# An antibody Fv against a FeoA-like domain

The starting design was an antibody Fv set against a ferrous iron transporter FeoA-like domain-containing protein from the Terrabacteria group. Its VH loops lay mainly along the target's strands, and its VL loops faced the neighboring helices. All structures and binding outcomes described here were computed, not measured.

Target sequence: MDMTLQDIKPGQVCVITEIRCDNLRKRIIDMGLTTGTTVAVKKLAPLGDPMEIIVRGYLLTLRKTEARHIEVVRKEAGA

Starting Fv, numbered sequentially along each chain: VH: QVQLVQSGAEVKKPGASVKVSCKASGYNFAMFGMHWVRQAPGQGLEWMGHIITDTDLIKYNEKFRGKATMTSDTSASTAYMELSSLRSDDTAVYYCARSGFQLNEFDYWGQGTTVTVSS VL: DIVMTQSPSTLSASVGDRVTITCKASQDIQWYLAWYQQKPGKAPKLLISDASTLQSGVPSRFSGSGSGTEFTLTISSLQPDDFATYFCQQAMETPPTFGQGTKLEIK

VH Met31 and Phe101 formed backbone hydrogen bonds with target Leu59 and Thr61, respectively. VH Ile52 and Leu57 rested against target Tyr58, while VH Leu103 reached target Asp30 and Met31 on a helix. VL residues 91 to 94, in CDR-L3, met target Lys26, Arg27 and Asp30. VL Tyr32 lay against target Arg27 and Glu66, and VL Asp50 formed a salt bridge with target Arg63.

Each variant was made from the best design so far, called the parent, and was compared with it.

## CDR-L1 and the loop at target Arg63

The replacement VL Trp31Asp exchanged a large aromatic side chain, which had touched target Thr65, for a short acidic one. When it was introduced, the complex was predicted to be tighter, and the variant became the parent. Asp31 formed a salt bridge with target Arg63, joining VL Asp50. A second carboxylate beside this arginine probably offered more than the tryptophan's contact with threonine had.

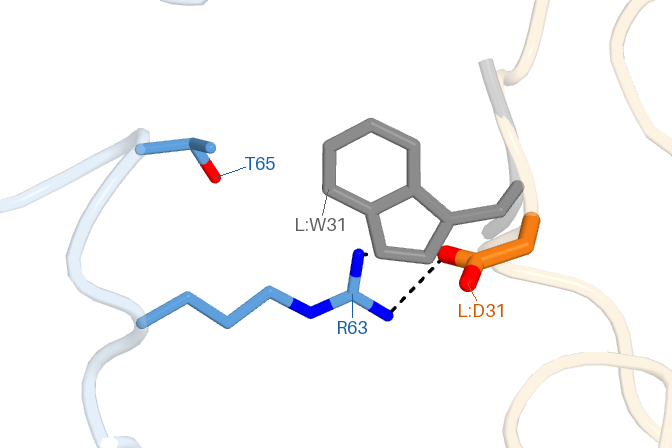
VL Trp31Asp is shown with target Arg63 and Thr65, with the old side chain in gray, the new one in orange and the target residues in blue. Dashes in these pictures mark polar contacts in a single prediction; the text counts only contacts that most of the models share.

VL Asp31Phe put an uncharged ring in place of the aspartate paired with target Arg63. The predicted affinity of this variant came out behind the parent's, so aspartate stayed. The phenylalanine found no lasting partner on the target. VL Tyr32 also lost contact with target Arg63, as did VH Phe101 with target Glu52. The missing salt bridge was the simplest explanation, although these other losses may have contributed.

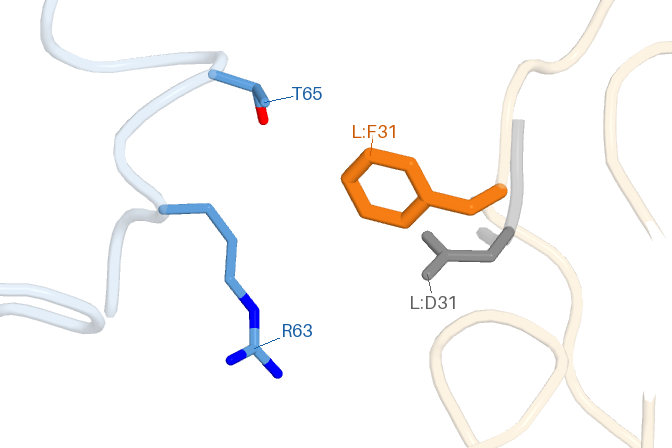
VL Asp31Phe is shown beside target Arg63 and Thr65.

## CDR-L3 and CDR-H3 at the helix

VL Ala91Glu added length and negative charge to a residue whose backbone was hydrogen-bonded to target Arg27. As a result, computed affinity was gained, and the replacement was carried forward. Glu91 made the same backbone bond and no new contact, so the contacts did not explain the gain. Longer-range attraction to this basic part of the target was one possibility.

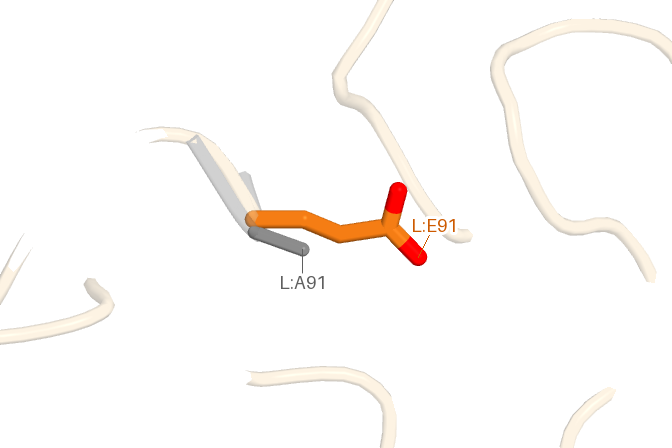
VL Ala91Glu is shown alone, with no target residue near enough to be drawn.

VH Leu103Phe placed an aromatic ring where leucine had touched target Arg27, Asp30 and Met31. The replacement improved predicted binding and was kept. Phe103 lay against target Asp30 and Met31, and its neighbor VH Gln102 gained a hydrogen bond to target Thr61. VL Thr94 gave up its side-chain hydrogen bonds to target Lys26 and Asp30. The broad, rigid ring may have covered the helix better, or settled CDR-H3 so that Gln102 could reach the strand.

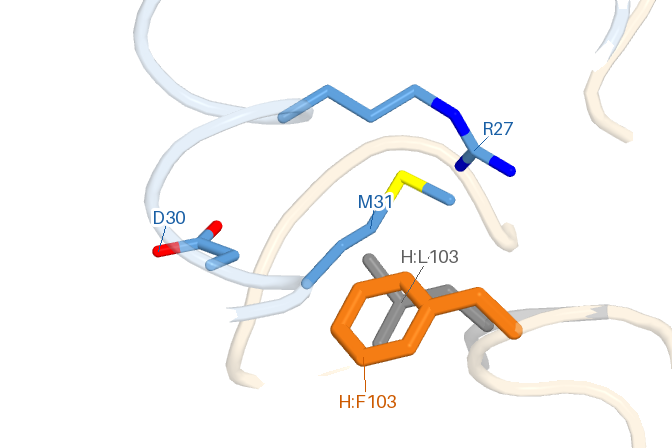
VH Leu103Phe is shown against target Arg27, Asp30 and Met31.

## CDR-H1 along the strand

VH Met31Tyr altered a residue that touched target Ile54 and Leu59 and shared a backbone hydrogen bond with the latter. With tyrosine in place, the modelled complex was about as tight as before, and the parent kept its methionine. Tyr31 preserved both interactions with Leu59 but no longer touched Ile54. This suggested that the position worked largely through its backbone.

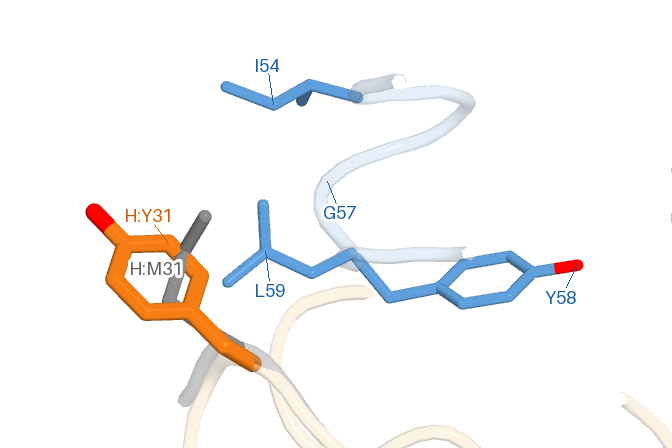
VH Met31Tyr is shown with target Ile54, Gly57, Tyr58 and Leu59.

## Side chains around target Arg27 and Arg63

VL Tyr32Asp removed a ring that lay against target Leu24, Arg27, Arg63 and Glu66 and was hydrogen-bonded to Glu66. In predicted affinity, the variant came out far behind the parent and was set aside. It could not be placed on the target with confidence, so its contacts were unknown. Aspartate was probably too short to span the same surface, and its charge may have been unwelcome near Glu66.

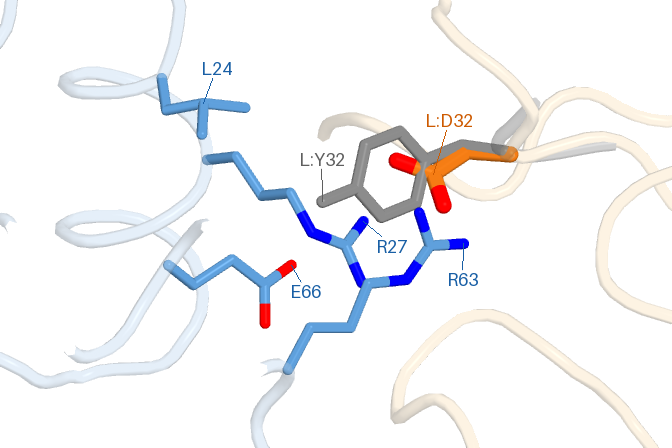
VL Tyr32Asp is overlaid on the parent's pose, among target Leu24, Arg27, Arg63 and Glu66.

VH Phe103Met substituted a flexible chain for the ring resting on target Asp30 and Met31. Computed affinity was lost as a result, and phenylalanine remained. Methionine touched the same residues, but the surrounding hydrogen bonds reverted to the pattern seen with leucine. VL Thr94 regained its bonds to target Lys26 and Asp30, and VH Gln102 lost its bond to target Thr61. The ring and the arrangement that accompanied it seemed to be worth more than the recovered threonine bonds.

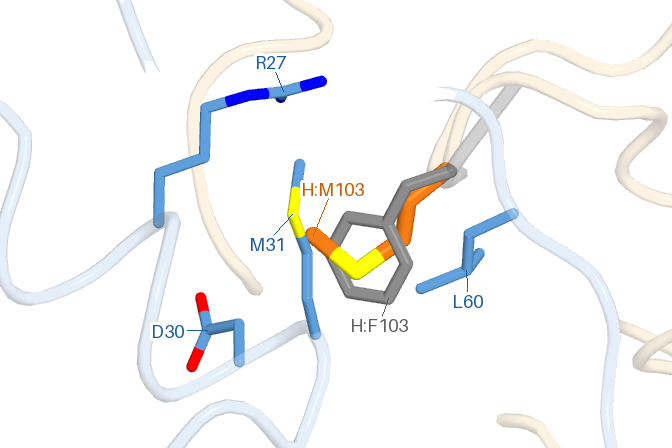
VH Phe103Met is shown with target Arg27, Asp30, Met31 and Leu60.

VL Tyr32Met put a long, uncharged side chain in place of the tyrosine that spanned target Leu24, Arg27, Arg63 and Glu66. It greatly weakened predicted binding, and the parent was unchanged. Methionine still touched both arginines but lost Leu24 and Glu66, including the hydrogen bond. Since a neutral replacement also did so poorly, charge repulsion alone could not account for this position's sensitivity. The site appeared to depend on tyrosine's ring, its hydroxyl or both.

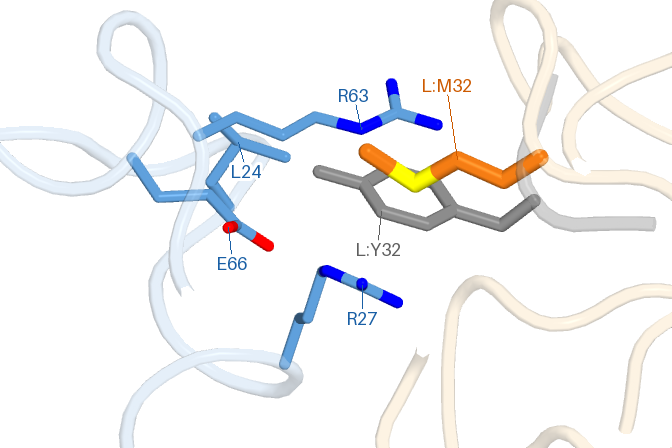
VL Tyr32Met is shown among target Leu24, Arg27, Arg63 and Glu66.

VL Asp31Trp replaced the partner of target Arg63 with the original tryptophan, now alongside VL Glu91 and VH Phe103. When it was introduced, the modelled complex was weaker, and aspartate was retained. Tryptophan held no persistent contact with the target, although VH Gln102 gained a hydrogen bond to Arg63. That bond apparently did not make up for the salt bridge, and the preference for aspartate held in both backgrounds.

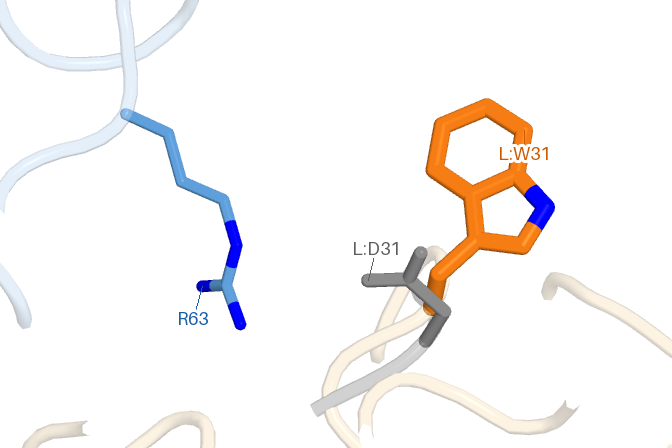
VL Asp31Trp is shown beside target Arg63.

## The VH loops at target Leu59

VH Met31Ile brought a branched side chain to the position where methionine touched target Ile54 and Leu59. Its predicted affinity came out about even with the parent's, and it was not adopted. Like tyrosine, isoleucine kept the backbone hydrogen bond and the packing at Leu59 while losing Ile54. Three quite different shapes had performed alike, which implied that the Ile54 contact mattered little.

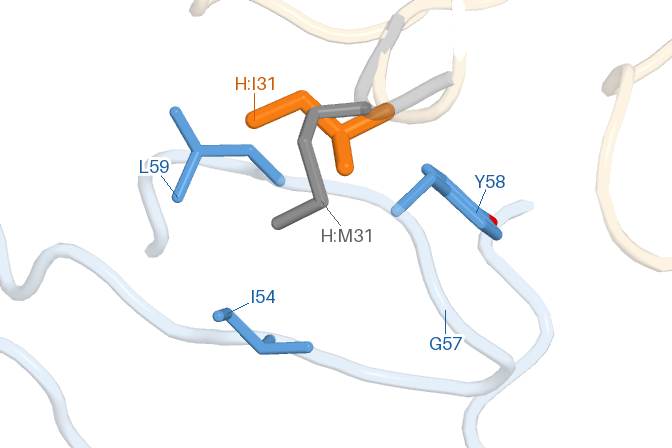
VH Met31Ile is shown with target Ile54, Gly57, Tyr58 and Leu59.

VH Phe101Ile changed a residue that lay against target Glu52, Leu59 and Thr61 and was hydrogen-bonded to Thr61 through its backbone. The result was a gain in computed affinity, and this variant became the parent. Ile101 kept the interactions with Leu59 and Thr61 and traded contact with target Glu52 for contact with target Leu60. The compact, branched side chain probably fitted the strand more closely, with a leucine making a more suitable neighbor than a glutamate.

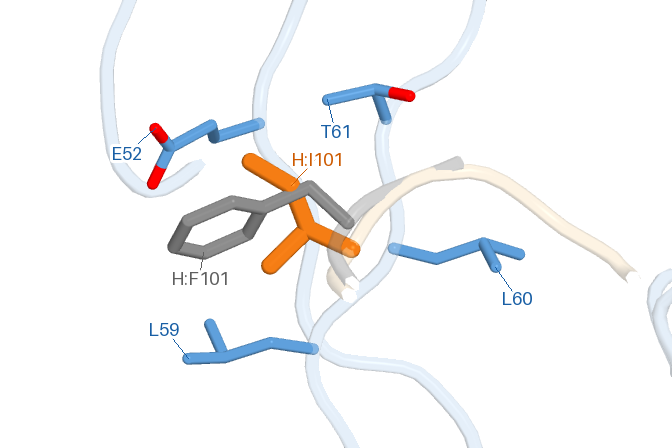
VH Phe101Ile is shown against target Glu52, Leu59, Leu60 and Thr61.

## CDR-L3 beside target Arg27

VL Glu91Asp kept the charge but removed one methylene from the residue whose backbone bonded to target Arg27. It weakened predicted binding, so glutamate stayed. The backbone bond persisted, VL Tyr32 gained contact with target Leu24, and VH Gln102 lost its hydrogen bond to target Thr61. With glutamate ahead of both alanine and aspartate, negative charge alone seemed insufficient. Reach may have mattered too, though the residue's own contacts did not show how.

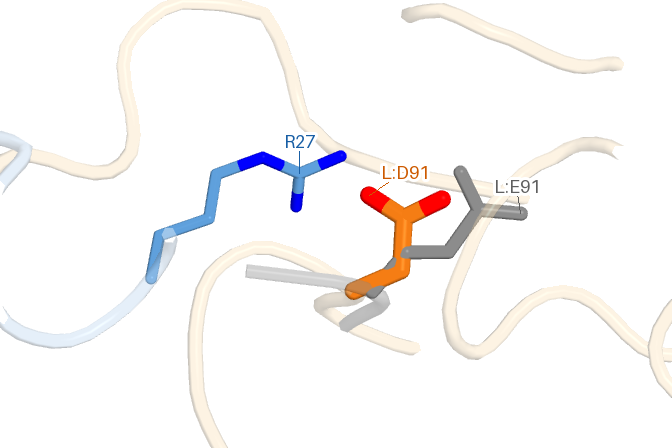
VL Glu91Asp is shown beside target Arg27.

## CDR-H3 between strand and helix

VH Gly100Val added a branched side chain where glycine had only grazed target Leu59. With valine present, the complex was predicted to be far weaker, and the variant was dropped. No reliable binding arrangement emerged. There may have been no room for valine, or the loop may have needed backbone angles that glycine adopts more easily. Either would explain how a residue with so little contact could matter so much.

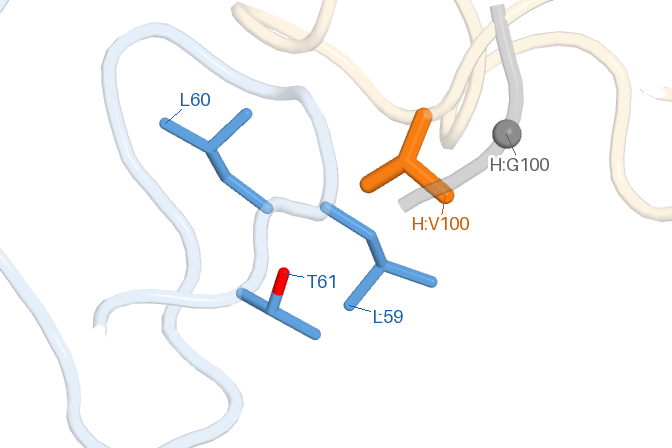
VH Gly100Val is overlaid on the parent's pose, next to target Leu59, Leu60 and Thr61.

VH Phe103His put a smaller, polar ring in place of the phenylalanine, which in this parent touched target Asp30, Met31 and Leu60. The variant's computed affinity fell far behind the parent's, and it was not kept. Its position on the target was uncertain. A flat ring was apparently not enough, perhaps because burying histidine's nitrogens against methionine and leucine would leave them without good hydrogen-bond partners.

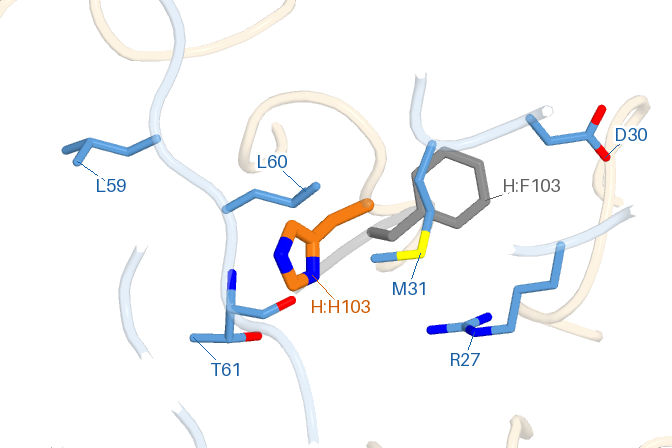
VH Phe103His is overlaid on the parent's pose, with target Arg27, Asp30, Met31, Leu59, Leu60 and Thr61.

VH Phe103Glu introduced a carboxylate where the same ring met target Asp30, Met31 and Leu60. Much predicted affinity was lost as a result, and the parent stood. This variant also lacked a dependable modelled complex. Burying a charge on a largely nonpolar patch, close to the like charge of target Asp30, was the likely cost.

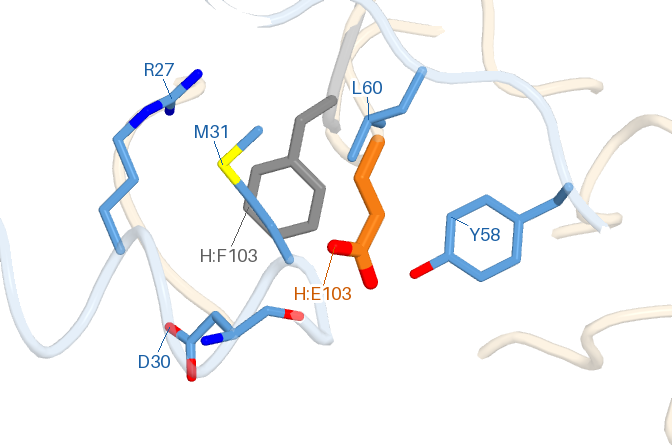
VH Phe103Glu is overlaid on the parent's pose, with target Arg27, Asp30, Met31, Tyr58 and Leu60.

## The whole interface

The best design of the series combined VL Trp31Asp, VL Ala91Glu, VH Leu103Phe and VH Phe101Ile. It was predicted to bind far better than the starting Fv, and its interface was modelled with confidence.

Final Fv: VH: QVQLVQSGAEVKKPGASVKVSCKASGYNFAMFGMHWVRQAPGQGLEWMGHIITDTDLIKYNEKFRGKATMTSDTSASTAYMELSSLRSDDTAVYYCARSGIQFNEFDYWGQGTTVTVSS VL: DIVMTQSPSTLSASVGDRVTITCKASQDIQDYLAWYQQKPGKAPKLLISDASTLQSGVPSRFSGSGSGTEFTLTISSLQPDDFATYFCQQEMETPPTFGQGTKLEIK

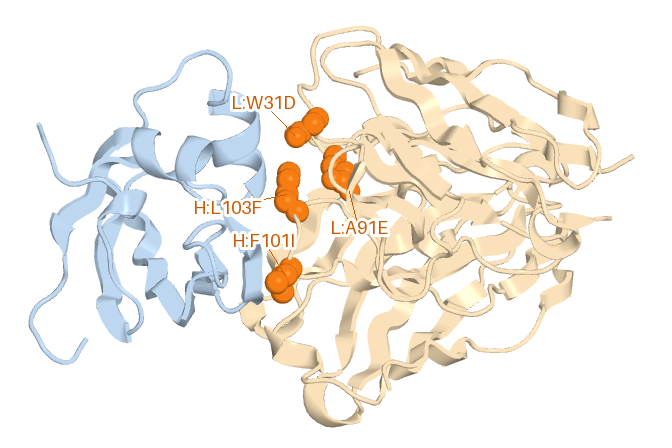
The whole final complex is shown with the target in pale blue, the Fv in pale orange and the side chains that differ from the start as orange spheres.

On the target's basic surface, the predictions favored well-placed acids around a tyrosine. VL Asp31 joined VL Asp50 at target Arg63 and outperformed both aromatic residues tried there. At VL 91, near target Arg27, glutamate was preferred to alanine or the shorter aspartate. VL Tyr32 linked both arginines with target Glu66, and neither aspartate nor methionine could stand in for it.

Along the strand and the adjoining helix, the predictions favored backbone hydrogen bonds to target Leu59 and Thr61, supported by nonpolar side chains of suitable shape. VH 31 accepted methionine, tyrosine or isoleucine, whereas VH 101 did better with isoleucine than with phenylalanine, and VH 103 did best with phenylalanine. The changes most to be avoided, by these predictions, were added bulk at VH Gly100, a polar or charged side chain at VH 103, and the loss of VL Tyr32.